Target, a probable redox protein of the C_GCAxxG_C_C family from Bacillota: MDRKELSMELHKQGFNCAQCVVCSYCNVLGYDPVTAFKMAEAFGFGMGSAGTCGAVSGMAMVIGMKTSDGDLDNPKTKRESYNLMRRATGEFLRKNKSIVCREIKGMDGGPVLCSCDDCIKDSIGILDELLLGIKD

Starting nanobody (VHH): QVQLVESGGGLVQPGGSLRLSCAASGSISSLFLVGWYRQAPGEQRESVASMFSTGSLRYADSVKGRFTISRDNAKNTVALQMNSLKPEDTAVYYCHALDFSRRVAEQYWGQGTQVTVSS

Folding the sequences together gives this model.
Amino acid sequence: MDRKELSMELHKQGFNCAQCVVCSYCNVLGYDPVTAFKMAEAFGFGMGSAGTCGAVSGMAMVIGMKTSDGDLDNPKTKRESYNLMRRATGEFLRKNKSIVCREIKGMDGGPVLCSCDDCIKDSIGILDELLLGIKD
Amino acid sequence: QVQLVESGGGLVQPGGSLRLSCAASGSISSLFLVGWYRQAPGEQRESVASMFSTGSLRYADSVKGRFTISRDNAKNTVALQMNSLKPEDTAVYYCHALDFSRRVAEQYWGQGTQVTVSS
Repeated sequence: MDRKELSMELHKQGFNCAQCVVCSYCNVLGYDPVTAFKMAEAFGFGMGSAGTCGAVSGMAMVIGMKTSDGDLDNPKTKRESYNLMRRATGEFLRKNKSIVCREIKGMDGGPVLCSCDDCIKDSIGILDELLLGIKD
Repeated sequence: QVQLVESGGGLVQPGGSLRLSCAASGSISSLFLVGWYRQAPGEQRESVASMFSTGSLRYADSVKGRFTISRDNAKNTVALQMNSLKPEDTAVYYCHALDFSRRVAEQYWGQGTQVTVSS
């Protein structure tokens, strides 16, 4: 099934933006979806205070899940993760003009820049291309 | 591959009850999510009730307190008990499942069963 389609199903089930992004990668990356659900929860609603978009925070978690080799004796994958995260954030910003939940949602009287559904789907498109080589 | 088959739909008066059942060809306990959607004419399909692999339940606000989802692992079925039915509950009801056990997530739909609530 298409990963954007999966993320929309999870959103309909009440998952927040971060949970939708992260849980949509659990089966392909071999992670427990319940653990990922719990770890992502507090990133929703821009970490509870309309800060960094939960979909963007979810991208950070997925990048770590894919890119880190988990070598506790020799931590050597950090730089690659940072590079990929900068590229992901940059592409999200280019598409949606902000990475801040308050601005994206138009909470201060501005226009809505991106729906929650579109933020999630954009994040998945970005991650599929960067991490899995799948064109959006 | 999981096949889902619904039963138990029909015509009922307002305030009545129906029990829908969904039989699965694969183990329901191994699915990440199993539940019920409904679609009324001219409307989008909406999630009604869900049971996650953890046993956690979710209900749409419009059905809370009236509908109960349950499963019978021995019969490998999921049921939706629908009480206090209203005309606005009239829809085709679909059994739905998400399977996360493979590298590619899969979803499955039944063919649907009609529920009509009418005087």

The site comprised target helix residues L6, E9, L10, K12, Q13, C23, C26, N27, P33 and V34, and loop residues M1, G14, F15, G30, Y31 and D32. All structures and binding outcomes described here were computed by a predictive model, not measured. Numbering is sequential along each chain, without an antibody scheme. Substitutions were made in the nanobody, and each mutant was compared with the template, the best design up to that point, initially the starting sequence.

The first mutant combined L33A and V104N. L33, in CDR1, had rested against target Q13, while V104, in CDR3, only grazed target M1 and N27. The pair was predicted to destabilize the complex strongly, and no reliable binding pose emerged. Alanine may have left Q13 less well covered.

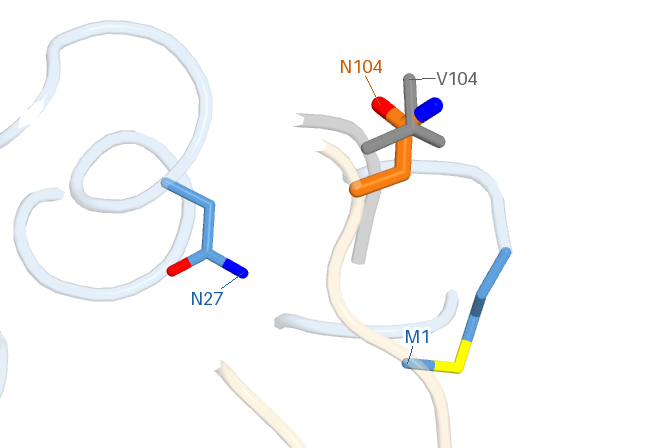
V104N near target M1 and N27, with the old side chain in gray, the new one in orange and target residues in blue. The close-ups each come from a single predicted structure, whose polar contacts are dashed; only those that persist from model to model count as bonds in the text.

R58P and L98M replaced a CDR2 arginine hydrogen-bonded to target Q13, including its backbone, and a CDR3 leucine lying against target M1 and L6. A large destabilization was predicted, with the pose uncertain. Proline cannot donate hydrogen bonds and could also have distorted the nanobody backbone.

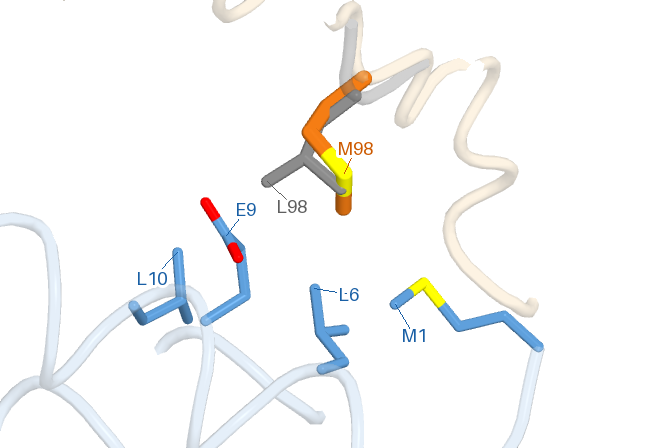
L98M overlaid on the template pose, with target M1, L6, E9 and L10.

F52L and R102N altered a CDR2 ring that contacted target Q13 and F15, and a CDR3 residue whose backbone hydrogen-bonded to target N27. This mutant was predicted to be much less stable in complex and could not be placed reliably. Leucine may have matched F15 less well than an aromatic ring did.

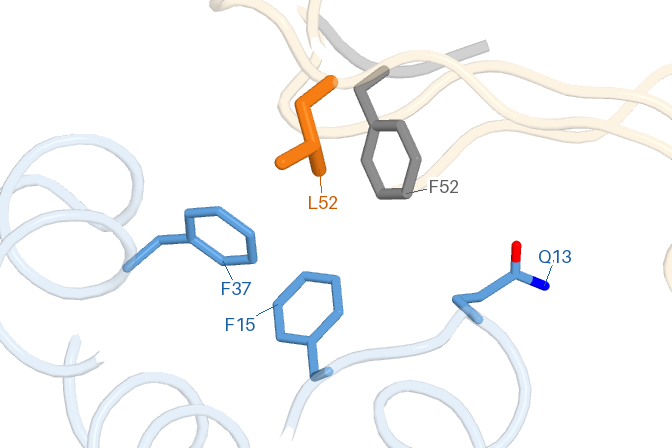
F52L beside target Q13, F15 and F37.

S50N, R58Y and R102S changed two CDR2 hydrogen-bond partners of target Q13, along with the residue bonded to target N27. Together they were predicted to destabilize the complex severely, leaving the pose unresolved. Both CDR2 replacements can form hydrogen bonds, but perhaps not with the geometry that Q13 required.

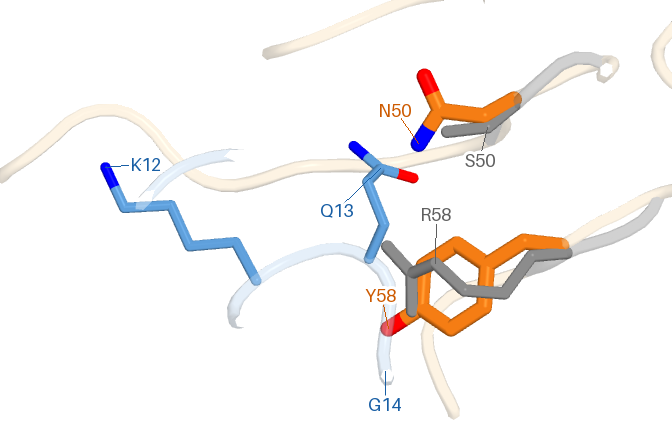
R58Y and S50N overlaid on the template pose, with target K12, Q13 and G14.

L98E, F100N and R103H all lay in CDR3. L98 had contacted target M1 and L6, F100 had covered target L6 and P33, and R103 had paired backbone to backbone with target V28. The model predicted a far less stable complex and gave no dependable pose. Polar groups probably suited this hydrophobic patch poorly, and glutamate may also have been repelled by target E9.

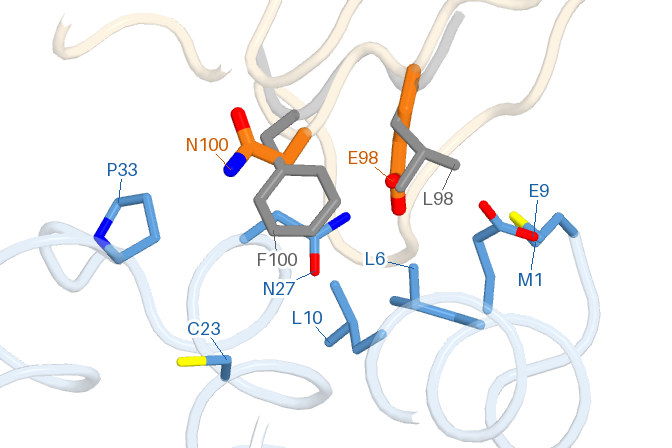
F100N and L98E overlaid on the template pose, with target L6, E9, N27 and P33.

F100Y and Q107F modified the ring over target L6 and P33 and a CDR3 glutamine lying against target M1. They were predicted to destabilize the complex markedly. Y100 hydrogen-bonded to the backbone of target C23 and met C26, N27 and P33, while F107 reached target M1, L6 and E9. Nanobody H96 gained a hydrogen bond to target E9, but nanobody L98 and A105 lost their contact and backbone bond, respectively, with target M1. The larger side chains may have shifted the loop.

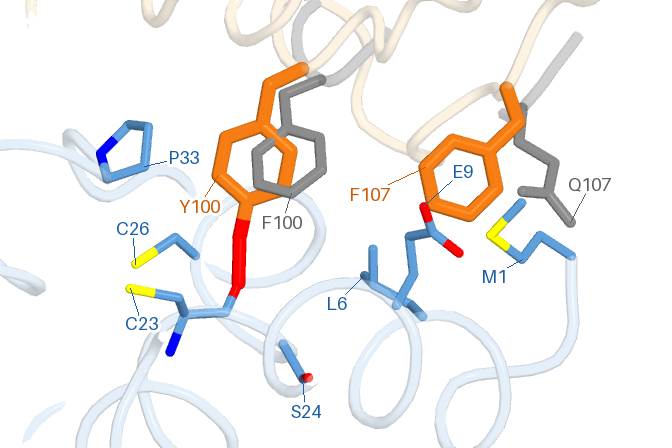
F100Y and Q107F with target M1, L6, E9, C23, C26 and P33.

F100L and Q107M changed the same residues, again over target L6, P33 and M1. This mutant was predicted to stabilize the complex and became the template. L100 kept both hydrophobic contacts, and M107 lay against target M1 and E9. Aliphatic side chains may have fitted here more easily than rings. Nanobody H96 again bonded to target E9, so that bond alone did not explain the gain.

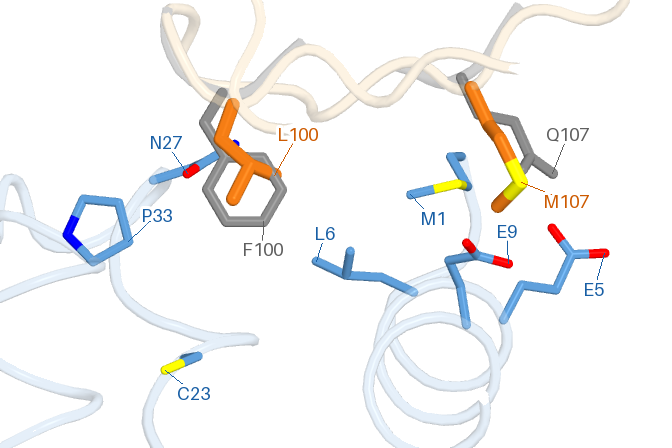
F100L and Q107M with target M1, L6, E9 and P33.

L33I, L98S and R103N replaced the leucines touching target Q13 and L6, respectively, and an arginine bonded to the backbone of target V28. Strong destabilization was predicted, without a trustworthy pose. Serine would have offered L6 little hydrophobic surface.

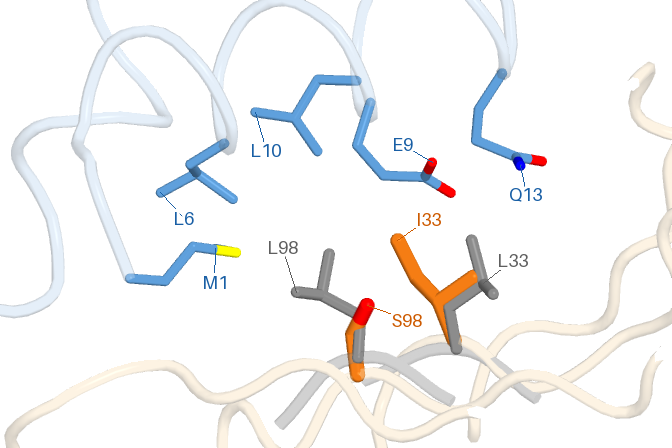
L98S and L33I overlaid on the template pose, with target L6, E9 and Q13.

L98K, D99S and A105S followed in CDR3. L98 had rested on target L6, D99 had no consistent partner, and A105 only brushed target M1, L6 and N27. The complex was predicted to be greatly destabilized, and its arrangement was uncertain. A charge beside L6 was a plausible cause, despite the nearby acidic E9.

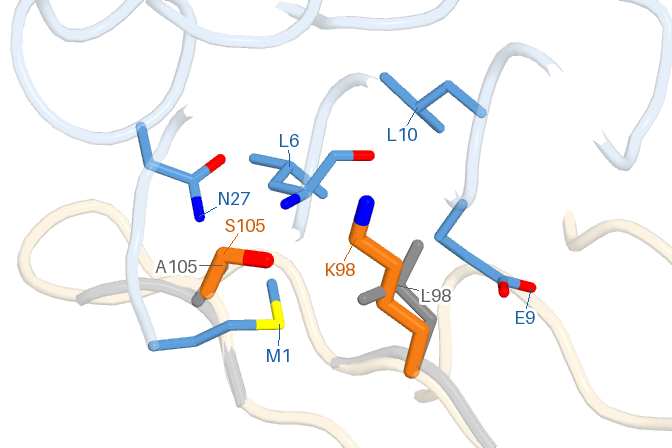
L98K and A105S overlaid on the template pose, with target M1, L6, E9 and N27.

H96K and R102Q exchanged the CDR3 histidine that lay against and hydrogen-bonded to target E9, and the arginine backbone-bonded to target N27. The prediction was a large loss of stability. K96 formed a salt bridge with E9 and nanobody F52 regained contact with target Q13, but Q102 only grazed N27. The charge pair apparently did not repay the lost hydrogen bonds.

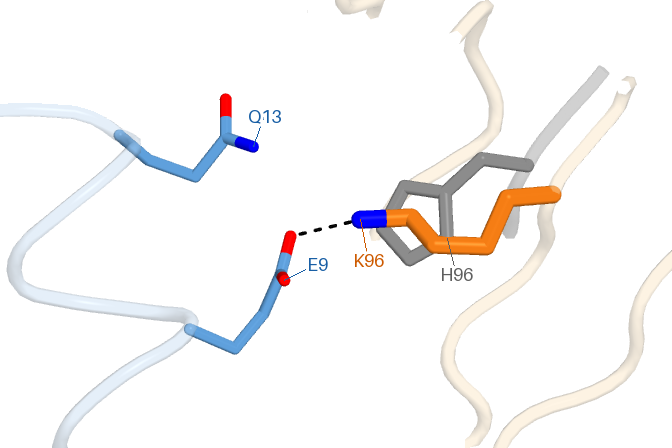
H96K beside target E9 and Q13.

R102P, R103T and M107E replaced the arginines bonded to target N27 and V28, and the methionine against target M1 and E9. This combination was predicted to destabilize the complex strongly. P102 and T103 made only marginal contact with N27. E107 still touched M1 but brought a negative charge close to E9, a likely source of repulsion.

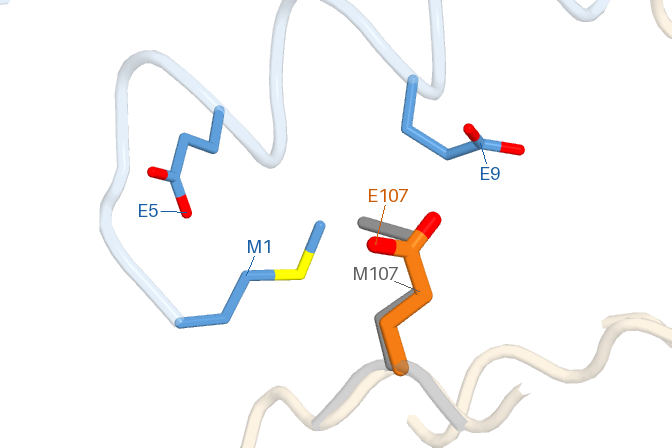
M107E near target M1, E5 and E9.

S50T, L100Q and R102H altered residues that had contacted target Q13, the L6 and P33 patch, and N27, respectively. Destabilization was predicted, though less than for the preceding mutant. T50 and H102 preserved their hydrogen bonds, and T50 also pressed against Q13. Q100 traded its hydrophobic contacts for a bond to the backbone of target C23, probably a poor exchange.

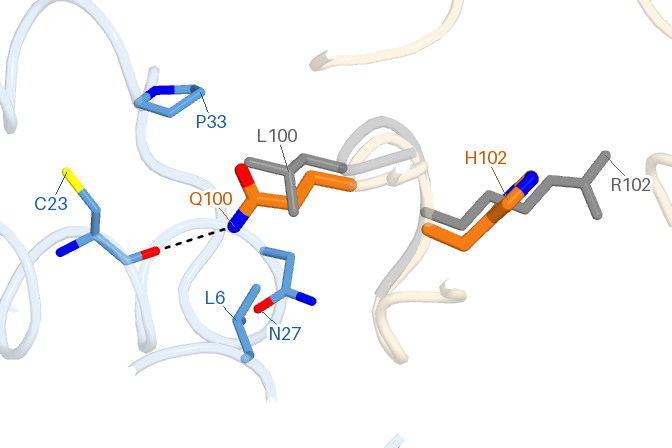
L100Q and R102H with target L6, C23, N27 and P33.

F52A, D99Y and R102E changed the ring against target F15, an aspartate with no persistent contact, and the residue bonded to target N27. They were predicted to weaken the complex greatly, and no pose was well supported. Alanine would have left F15 less covered, consistent with the earlier mutant containing F52L.

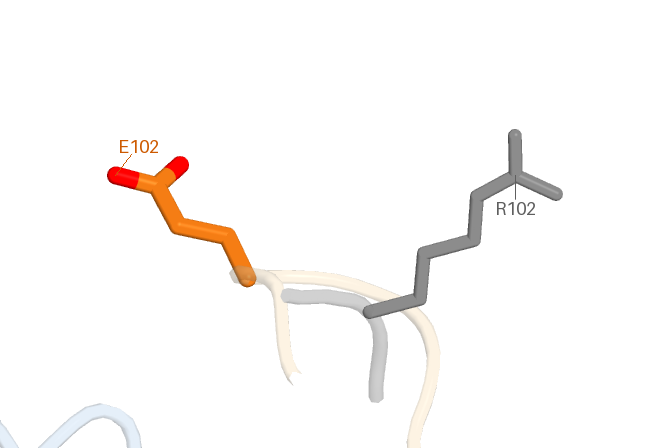
R102E overlaid on the template pose, with no target residue close enough to draw.

L33F, L98I and R102Y replaced the partners of target Q13, L6 and N27, respectively. A much less stable complex was predicted, again with an uncertain pose. Both leucine positions remained hydrophobic, so side-chain shape may have mattered, although R102Y could also have been responsible.

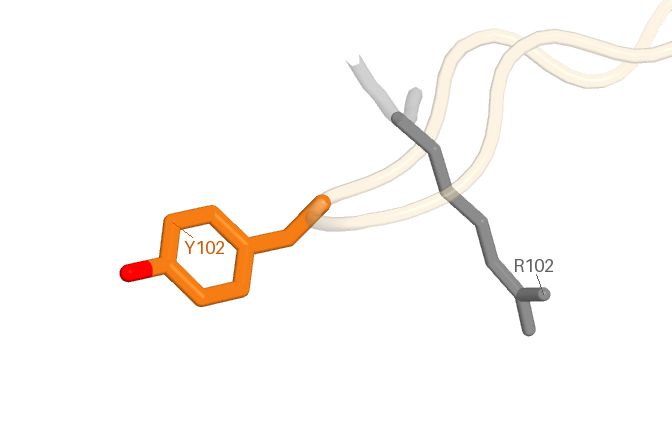
R102Y overlaid on the template pose, with no target residue within drawing range.

R58Q and L98Y exchanged the arginine bonded to the backbone of target K12 and Q13, and the leucine on target L6. The pair was predicted to destabilize the complex sharply and could not be positioned with confidence. Glutamine may have been too short to reach that backbone, and tyrosine too bulky beside L6.

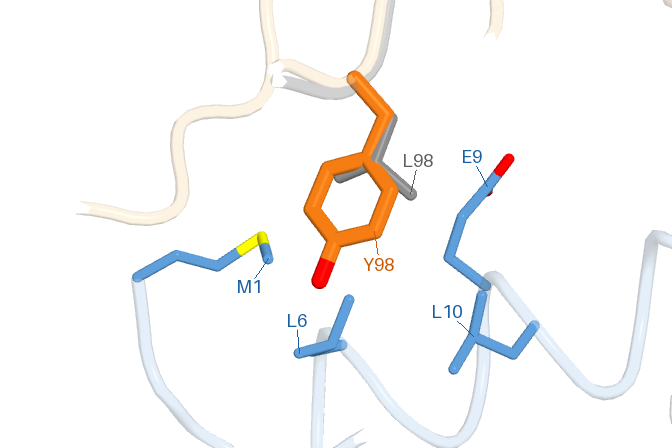
L98Y overlaid on the template pose, with target M1, L6, E9 and L10.

R102P, R103T and V104T replaced the arginines bonded to target N27 and V28, and a valine that grazed target M1 and N27. This mutant was predicted to stabilize the complex strongly and became the template. P102 now lay against target G30 and Y31, while both threonines only brushed N27. Nanobody A105 gained contact with N27, and nanobody L100 left target L6. Proline may have stiffened CDR3 in a favorable shape. R102P and R103T had fared poorly alongside M107E, which suggested that retaining M107, adding V104T, or both made the difference.

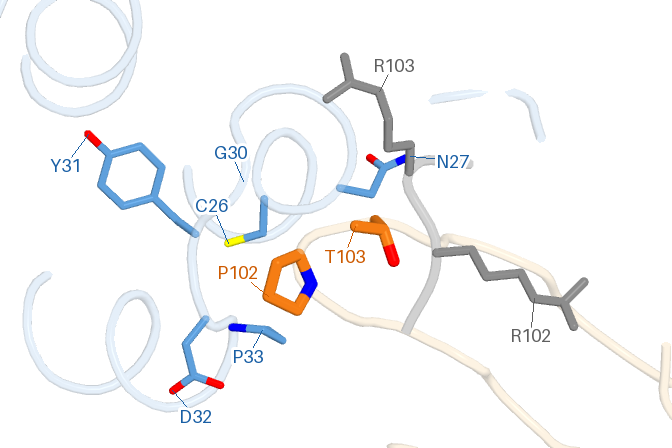
R102P and R103T with target N27, G30, Y31 and P33, the previous nanobody overlaid on the new pose.

S29A in CDR1 and S53I in CDR2 changed serines that had no regular contact with the target. They were predicted to destabilize the complex substantially. Neither new residue engaged the target, yet nanobody P102 lost target G30 and Y31, and nanobody L100 returned to target L6. Direct contacts did not explain this shift, which may have reflected altered loop conformations.

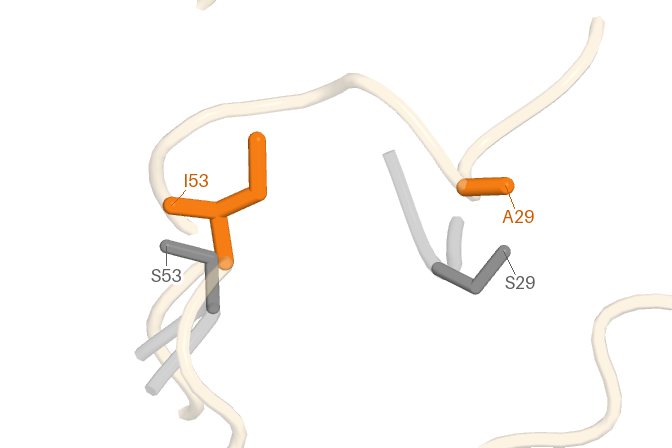
S53I and S29A, with no target residue near enough to be drawn.

The best design carried F100L, R102P, R103T, V104T and Q107M. It had a confidently modelled interface and was predicted to form a far more stable complex than the starting nanobody.

Final sequence: QVQLVESGGGLVQPGGSLRLSCAASGSISSLFLVGWYRQAPGEQRESVASMFSTGSLRYADSVKGRFTISRDNAKNTVALQMNSLKPEDTAVYYCHALDLSPTTAEMYWGQGTQVTVSS

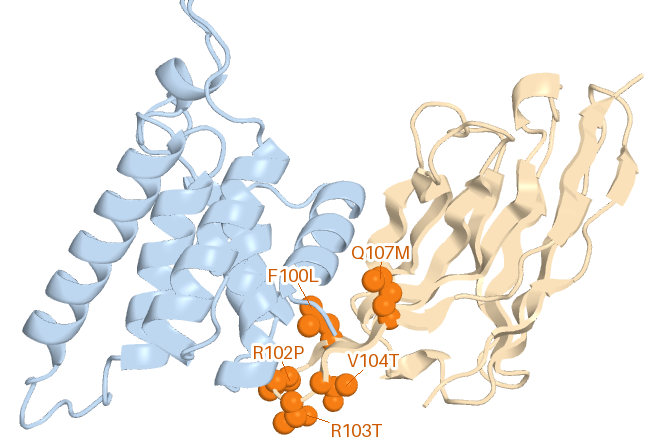
The whole final complex, with the target in pale blue, the nanobody in pale orange and side chains differing from the start as orange spheres.

Overall, the predictions favored a polar network around target E9 and Q13, bordered by hydrophobic contacts. Nanobody H96 and framework Y37 hydrogen-bonded to E9, while nanobody Y37, S47 and S50 bonded to Q13 and the long R58 side chain reached the target's K12 and Q13 backbone. Around this network, the favored nanobody had aromatic F32 and F52 against target F15, L33 against target Q13, and T54 against target V34. In CDR3, it had aliphatic L98, L100 and M107 on target L6, P33 and M1, respectively, with P102 against target G30 and Y31 and the small A105 against target N27.

The predictions disfavored mutants with polar side chains at nanobody position 100, an acidic or aromatic residue at 107, lysine at 96, or any tested replacement of L33, F52, R58 or L98. New hydrogen bonds or salt bridges did not ensure a predicted gain, and changes away from the interface were not necessarily harmless. Because every mutant carried several substitutions, these single-position preferences remained inferences.